Nanobody variants against a hemerythrin-like protein

The target is a hemerythrin-like, metal-binding protein.

Target sequence: MAFLKWSESLSVHVTEIDEQHQKLIQLINTLHDAMLEKKGKEVLGKILDELAAYTVYHFSTEEKYMEQCGYPGLAFHKKEHDTFVGKVESLIQDYQANKLGITIELMTFLKDWVSNHIQITDKKYSDTFNKNGII

Starting nanobody, numbered sequentially along its chain: EVQLVESGGGVVQPGGSLRLSCAASGFTFDINSAYWYRQAAGIERELIARIIGDRIIYYVDSVKGRFTISRDNSENTMYLQMNSLRAEDTGLYYCAAKIYSSYTGERLDYWGQGTLVTVSS

Co-folded model of the target and the binder:
Amino acid sequence: MAFLKWSESLSVHVTEIDEQHQKLIQLINTLHDAMLEKKGKEVLGKILDELAAYTVYHFSTEEKYMEQCGYPGLAFHKKEHDTFVGKVESLIQDYQANKLGITIELMTFLKDWVSNHIQITDKKYSDTFNKNGII
Amino acid sequence: EVQLVESGGGVVQPGGSLRLSCAASGFTFDINSAYWYRQAAGIERELIARIIGDRIIYYVDSVKGRFTISRDNSENTMYLQMNSLRAEDTGLYYCAAKIYSSYTGERLDYWGQGTLVTVSS
């Protein structure tokens, strides 16, 4: 049973972005499963690093398309991205300083943030992207 | 073709400084993850610094406070400023990058050839 499950309700009707969202979900599930299996700090840290790296890459993809389309919601959307990246940055710093473990509460935050961001904020760009040939 | 080319290695006295450069072609650093590794003789490569985007930075404890990773997007170059160098910092320094066009796991996709740093009195 996956911690965060992809469904068609999460689609933003852009193939490349849907694939990237599925990859983010996969990384969240991998981190969650590694936590439940009580993997060591180095293993969890590497998965967290990969999640962070993919997140920045994915946000850059969305922001690039928003710029190309002249999407009027870009500033608000990017602010949500920057806020989340700041939280991930703090998490990694605290984790590496042994101030924080990977807990179910943290995993729930990541799951809920990503799910809500996709369903609410990302979906707002779907029509604009599709009208500009990004499908 | 993706290439990473390190430069700036050399011989330096303990307490000295060096700045390593890693010039990239075939991709840009600005949205990709970039890494510095170090390999001392007889030891496996160790990650010593990493930058994700422009803000998520890691240093291994042995270099924290002495080394600074940065990048210059106008020159597509990543840097490692190394201050207060010690004999144990001697080794071959590699830059590396992960470039996302599809998921490849934690394996780094590209490596430079390395630049030698020797700290000797």
């Amino acid at each position: 049973m996956a911690f965060l499950k992809w469904s068609e309700s999460l689609s933003v009707h852009v193939t490349e972005i849907d694939e990237q969202h599925q990859k983010l979900i996969q990384l969240i599930n991998t981190l969650h499963d590694a936590m439940l299996e009580k993997k060591g700090k180095e293993v969890l840290g590497k998965i967290l690093d990969e999640l962070a790296a993919y997140t920045v890459y994915h946000f850059s993809t969305e922001e690039k398309y928003m710029e190309q389309c002249g999407y009027p919601g870009l500033a608000f959307h990017k602010k949500e991205h920057d806020t989340f990246v700041g939280k991930v940055e703090s998490l990694i710093q605290d984790y590496q300083a042994n101030k924080l473990g990977i807990t179910i509460e943290l995993m729930t935050f990541l799951k809920d943030w990503v799910s809500n961001h996709i369903q609410i904020t990302d979906k707002k760009y779907s029509d604009t992207f599709n009208k500009n040939g990004i499908i | 073709e993706v290439q990473l080319v390190e430069s700036g290695g050399g011989v330096v006295q303990p307490g000295g400084s060096l700045r390593l450069s890693c010039a990239a072609s075939g991709f840009t650093f600005d949205i990709n993850s970039a890494y510095w590794y170090r390999q001392a003789a007889g030891i496996e490569r160790e990650l010593i610094a990493r930058i994700i985007g422009d803000r998520i930075i890691y240093y291994v404890d042995s270099v924290k406070g002495r080394f600074t990773i940065s990048r210059d997007n106008s020159e597509n170059t990543m840097y490692l400023q190394m201050n207060s160098l010690r004999a144990e910092d001697t080794g071959l320094y590699y830059c590396a990058a992960k470039i996302y066009s599809s998921y490849t796991g934690e394996r780094l996709d590209y490596w430079g050839q390395g630049t030698l740093v020797t700290v000797s009195s």

Every structure and every effect on binding described here is predicted by computation rather than measured.

The first variant, E106->Y in the binder's CDR3, is predicted to bind worse than its parent, the starting design. E106 has no consistent contact with the target, yet with tyrosine there the nanobody can no longer be placed reliably. The contacts do not explain the decline, and E106 stays.

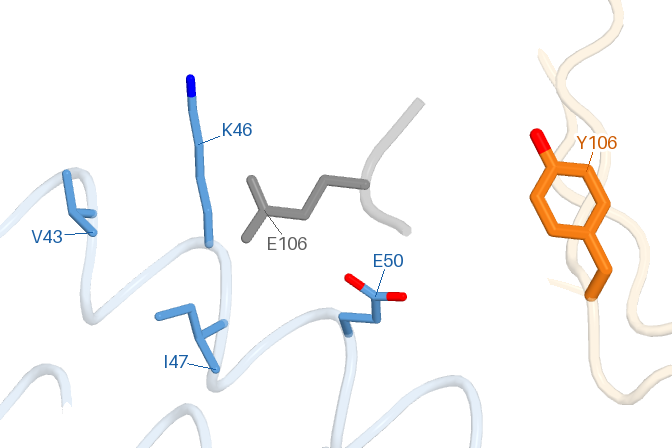
E106->Y laid onto the parent's pose, with the old side chain in gray, the new one in orange and target residues V43, K46, I47 and E50 in blue. Here and below, any dashes link polar atoms that lie close in one sampled model; the text follows the consensus of the predictions, so the two can differ.

With S33->N in CDR1, predicted affinity falls. The serine only grazes target A53, and the asparagine variant has no dependable binding geometry. A longer amide side chain may be hard to fit so close to the target helix. The parent is unchanged.

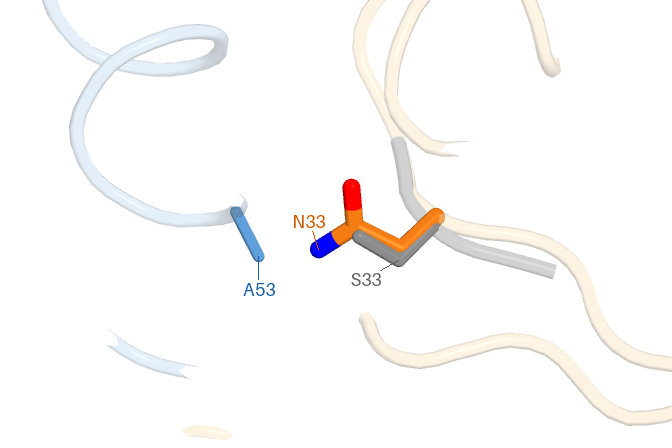
S33->N beside target A53.

S101->E in CDR3 makes the modelled interaction much stronger. Serine and glutamate both just brush target Y57, so the side chain's own contacts do not account for the gain. Elsewhere, binder N32 gains a hydrogen bond to the backbone of target A53 and binder I56 settles against target I92, while binder R50 stops packing against target D49. The mutation may help indirectly, by altering how the loops sit. This variant becomes the parent.

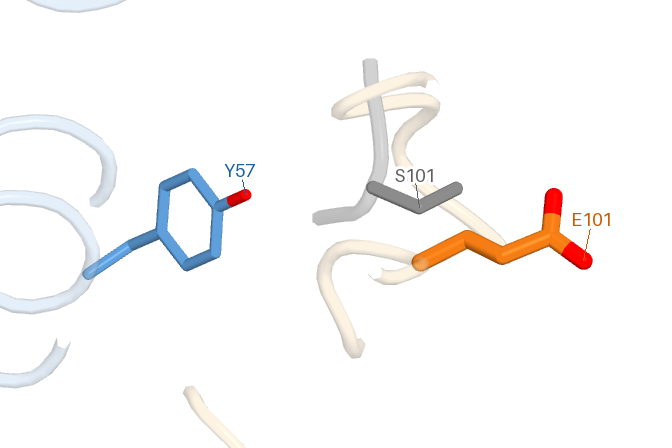
S101->E with target Y57.

Predicted affinity is much lower after R107->D in CDR3. The arginine makes only marginal contact with target E50, but aspartate puts a negative charge near that carboxylate, so repulsion is a likely cause. The hydrogen bond from binder N32 to target A53 and the packing of binder I56 against target I92 also disappear. R107 is retained.

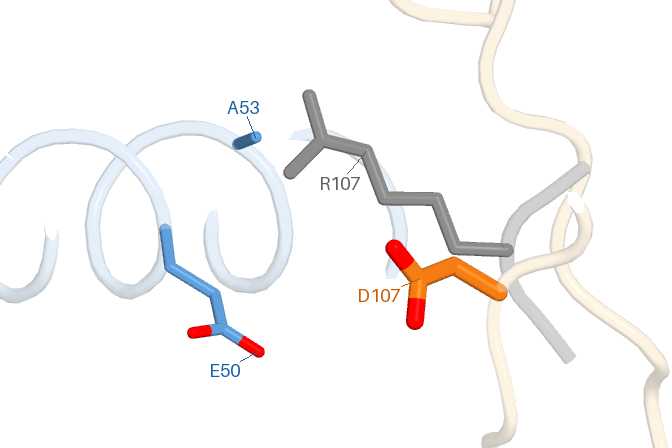
R107->D near target E50 and A53.

The double mutation S33->T/S102->P is predicted to bind better. In CDR1, threonine keeps serine's hydroxyl and its light contact with target A53. In CDR3, proline just reaches target E16 and Y57, where serine has no lasting contact, and it may stiffen the loop in a useful shape. Binder D30 also gains a salt bridge to target K64. Neither mutation can be credited alone, and both pass into the new parent.

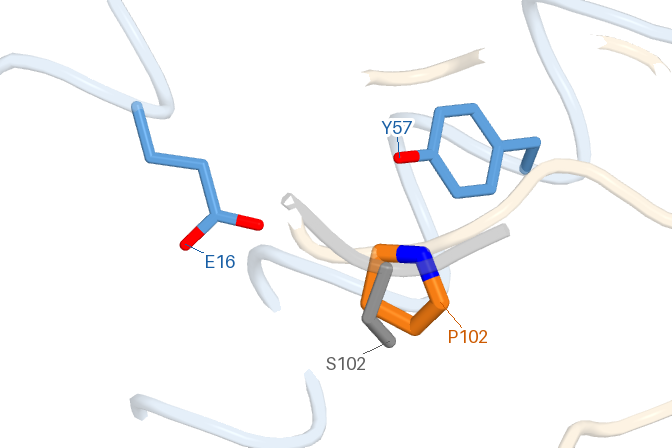
S102->P with target E16 and Y57.

With D30->I/R50->Q, the modelled interaction gets much weaker. In the parent, D30 of CDR1 pairs with target K64 and R50 of CDR2 with target D49. Neutral replacements cannot form those salt bridges, and the variant's position on the target becomes uncertain. Lost charge pairing is a plausible cause, though the share of each mutation is unknown. Neither is kept.

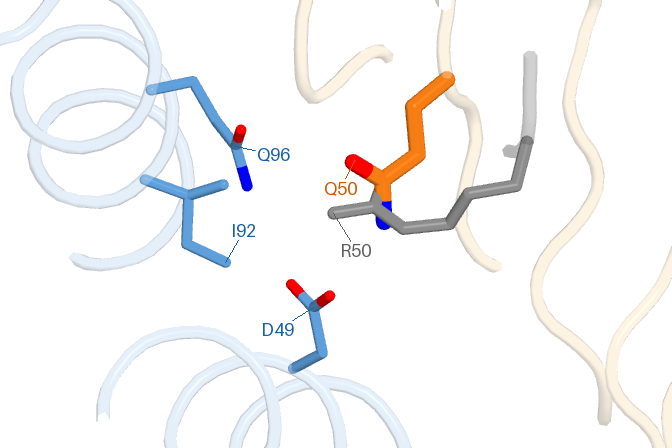
R50->Q with target D49, I92 and Q96.

N32->W/R55->Y is predicted to bind far worse. Binder N32 lies against target A53 and hydrogen-bonds to its backbone, while R55 in CDR2 rests on target V85 and forms a salt bridge with target E89. The variant gives no trustworthy complex. Tryptophan may be too bulky beside the helix, and tyrosine lacks arginine's charge, but the effects cannot be separated. The parent stands.

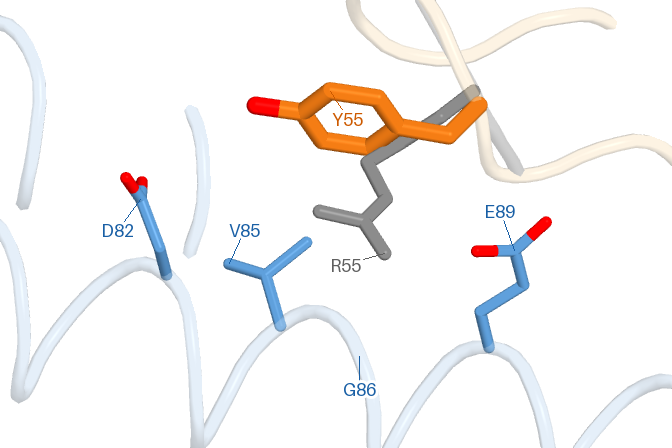
R55->Y among target D82, V85, G86 and E89.

Predicted affinity falls steeply with Y100->L in CDR3. The tyrosine lies across target A53, Y54 and Y57 and, in this parent, hydrogen-bonds to target E50. With leucine, no binding mode is well defined. Leucine offers neither a flat ring nor a hydroxyl, which suggests that hydrophobicity alone is not enough for this patch. Y100 stays.

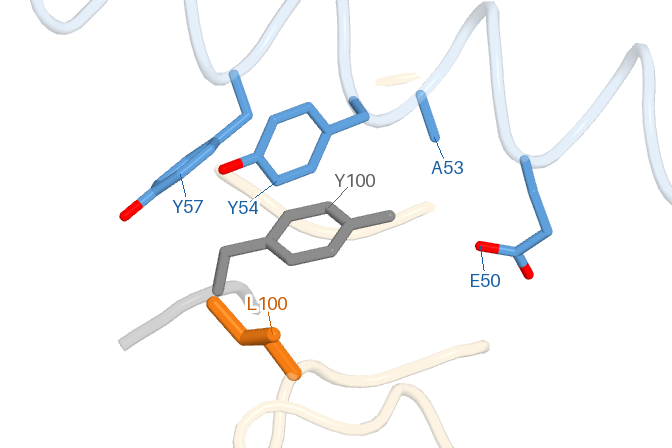
Y100->L with target E50, A53, Y54 and Y57.

The variant D30->Y/T33->F, with both mutations in CDR1, has much lower predicted affinity. It removes the carboxylate that pairs with target K64 and puts a large ring where threonine skims target A53. The resulting model is too uncertain to show new contacts. The lost charge, crowding at the helix or both could be responsible, and the pair is dropped.

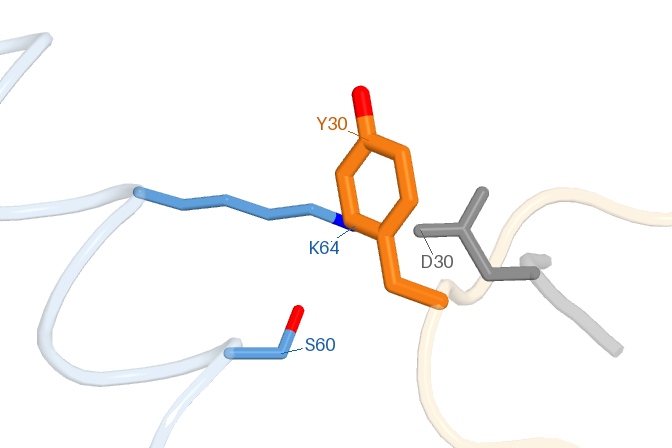
D30->Y laid onto the parent's pose, with target S60 and K64.

T33->V weakens the modelled interaction. Valine has nearly the shape of threonine and touches target A53 just as lightly, but its neighbor in the binder, N32, gives up its hydrogen bond and packing with A53 and leans on target Y57 instead. Binder I56 also loses its packing against target I92. The threonine hydroxyl may help hold CDR1 in place, and together with the asparagine result this points to a small hydroxyl-bearing residue here. T33 is kept.

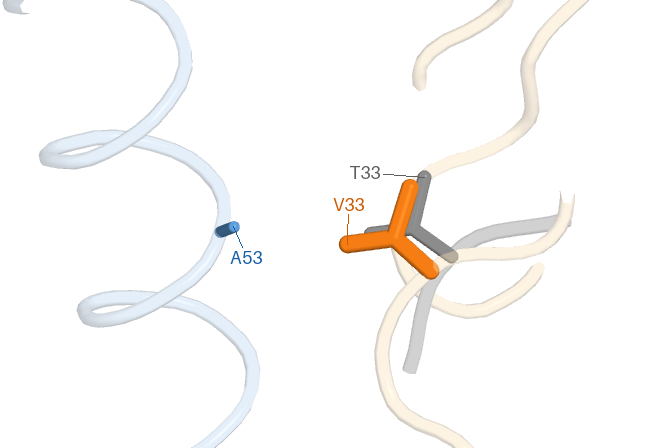
T33->V next to target A53.

For I52->N/Y58->T in CDR2, predicted affinity is far lower. Binder I52 covers target D49, A52, A53 and V56, a largely nonpolar stretch of helix, and binder Y58 rests against target Q96. The variant cannot be positioned with confidence. Asparagine probably suits that surface poorly, and threonine may be too short to reach Q96, though neither mutation is tested alone. Both are discarded.

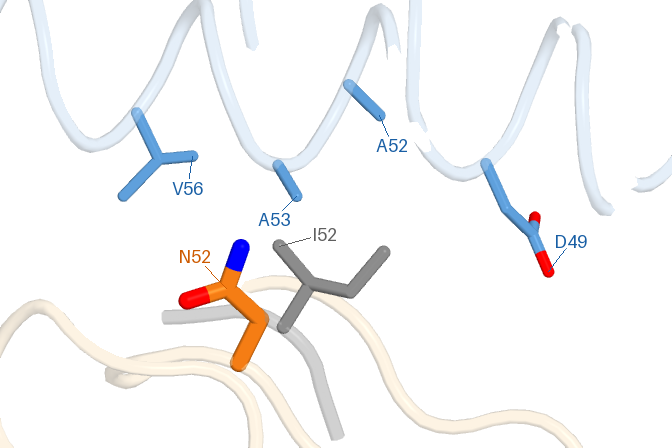
I52->N laid onto the parent's pose, with target D49, A52, A53 and V56.

Predicted affinity rises with K98->M in CDR3. The lysine forms a salt bridge with target E50, whereas methionine makes only slight contact with target A53, so the contacts alone do not explain the gain. One possibility is that stripping water from the lysine costs more than its salt bridge returns, a cost that an uncharged chain of similar length avoids. M98 is carried into the new parent.

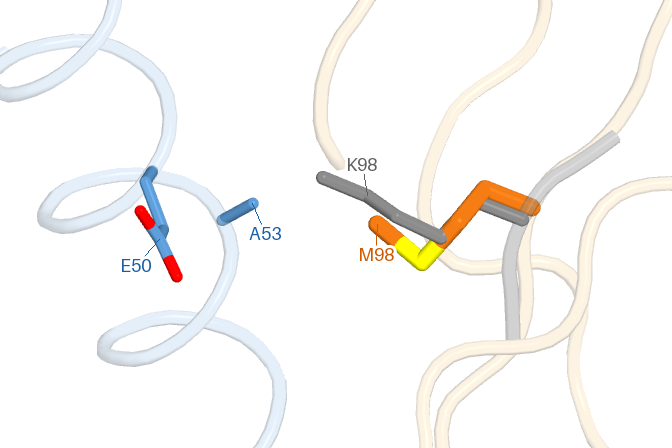
K98->M with target E50 and A53.

G53->W in CDR2 is predicted to bind much worse. Glycine scarcely reaches target V56, and tryptophan does pack against it. However, binder I52 loses its contact with target D49, and the backbone of binder Y103 loses a hydrogen bond to target E16. The large ring may act as a wedge, making a local contact while disturbing the wider fit. The parent keeps its glycine.

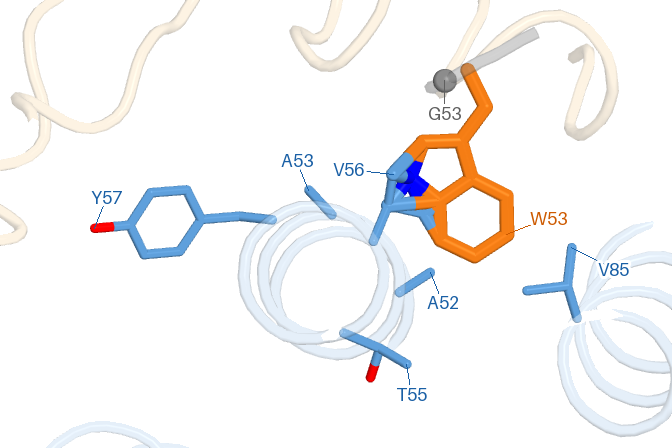
G53->W among target A52, A53, T55, V56, Y57 and V85.

Y103->H in CDR3 leaves predicted affinity about the same. Both residues pack against target E16 and hydrogen-bond to it through their backbone. Histidine adds a side-chain hydrogen bond to E16, and the backbone of binder G105 gains one to target Y57. These bonds may do little more than replace bonds to water. With no clear advantage to histidine, Y103 remains.

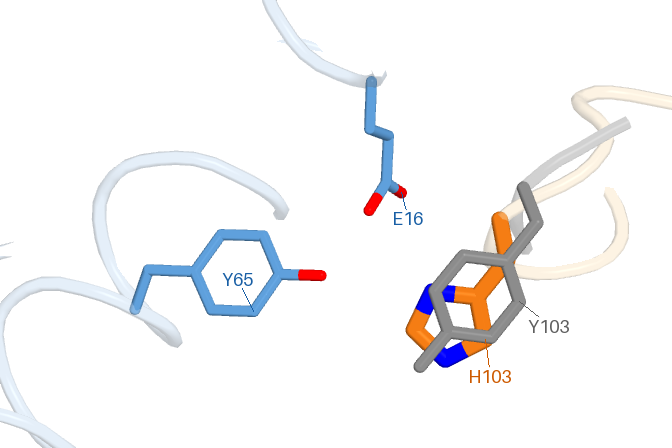
Y103->H with target E16 and Y65.

The modelled interaction becomes much weaker with R50->L. The salt bridge to target D49 is reduced to a glancing contact, and the nanobody shifts on the target. Binder R55 trades target E89 for D82 and comes close to the like charge of target K78, while the backbone of binder I57 bonds to E89. In CDR1, D30 loses its salt bridge to target K64 and N32 its packing against target A53. The arginine appears to set the register of the whole interface, and it is retained.

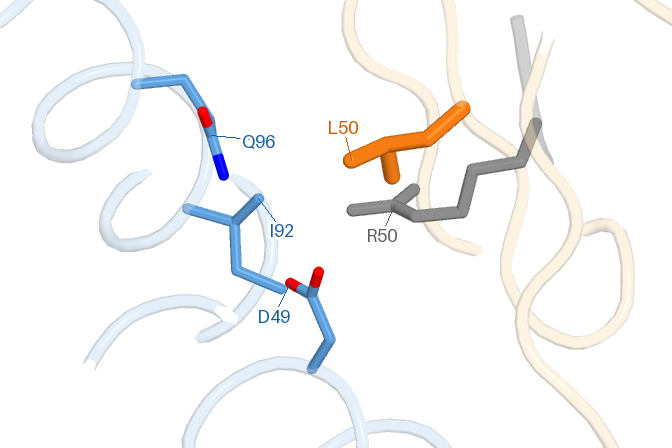
R50->L near target D49, I92 and Q96.

After I56->Y in CDR2, predicted affinity drops sharply. Isoleucine sits against target E89 and I92, whereas tyrosine lies against target V56 and V85 and hydrogen-bonds to target D82. Meanwhile, binder I52 loses its packing with target A52, and binder Y58 with target Q96. The new contacts seem a poor exchange for the original fit of CDR2, and the mutation is not adopted.

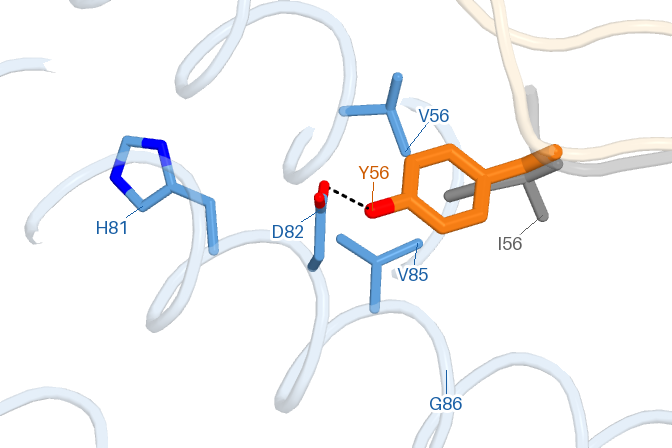
I56->Y with the parent laid onto the variant's pose, showing target V56, H81, D82, V85 and G86.

N32->L in CDR1 is predicted to bind worse. Leucine spreads over target A53, V56 and Y57 but cannot make asparagine's hydrogen bond to the A53 backbone. Binder I52 gains target V56 while losing target D49 and A52, and the backbone bond from binder Y103 to target E16 is lost. The cost may lie in how leucine rearranges the neighboring packing. N32 stays in the parent.

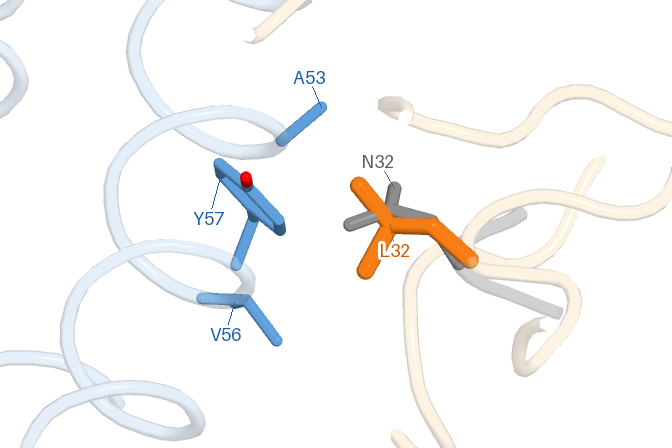
N32->L with target A53, V56 and Y57.

With N32->I, the modelled interaction is essentially as strong as the parent's. Isoleucine packs against target A53 and Y57 without the hydrogen bond to A53. Binder E101 loses a backbone hydrogen bond to target Y57, and binder Y103 loses its backbone bond and packing with target E16. Nonpolar packing can apparently make up for these losses, so the missing asparagine bond cannot by itself explain the leucine result. The difference may be that isoleucine leaves the contacts of binder I52 intact. The parent is kept.

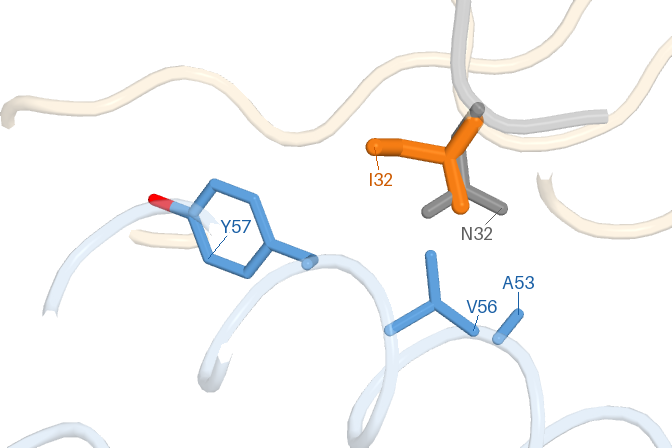
N32->I beside target A53, V56 and Y57.

The best design in the series carries S33->T/K98->M/S101->E/S102->P. It is predicted to bind far better than the starting nanobody, and its interface is modelled with confidence.

Final sequence: EVQLVESGGGVVQPGGSLRLSCAASGFTFDINTAYWYRQAAGIERELIARIIGDRIIYYVDSVKGRFTISRDNSENTMYLQMNSLRAEDTGLYYCAAMIYEPYTGERLDYWGQGTLVTVSS

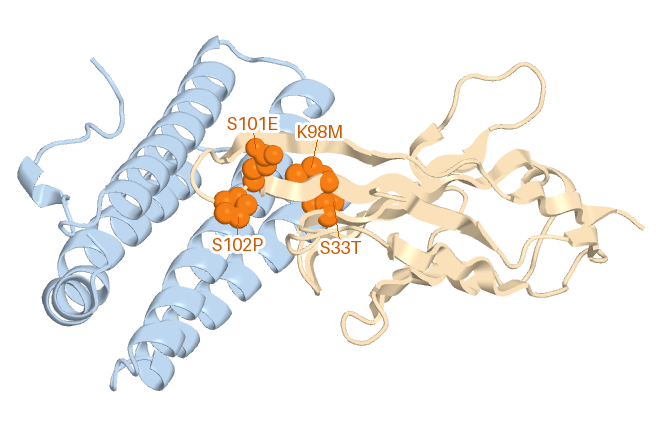
The whole final complex, with the target in pale blue, the binder in pale orange and the side chains that differ from the start as orange spheres.

The predictions favor a binder that covers the helical surface around target A53 with nonpolar side chains and pairs with the charges around it. At the center, binder I52 lies on target D49, A52 and A53, and binder Y100 on target A53, Y54 and Y57, where the aromatic residue does much better than leucine. Binder position 32 accepts asparagine or isoleucine. A compact branched residue suits binder position 56, against target E89 and I92, and binder Y58 extends the contact to target Q96. Salt bridges join binder R50, R55 and D30 to target D49, E89 and K64, respectively. The evidence for R50, I56 and Y100 comes from single mutations, while that for D30, I52, R55 and Y58 comes only from pairs.

The favored mutations all lie at binder positions whose side chains end up with little direct contact: glutamate at 101, methionine in place of lysine at 98, and threonine at 33 together with proline at 102. On the binder, the predictions argue against a negative charge at 107 near target E50, against large rings at 53, 56 and 106, against leucine at 32 or 50, and against giving up the small hydroxyl side chain at 33. They favor preserving the fit of CDR2 and its salt bridges over adding local contacts that disturb it.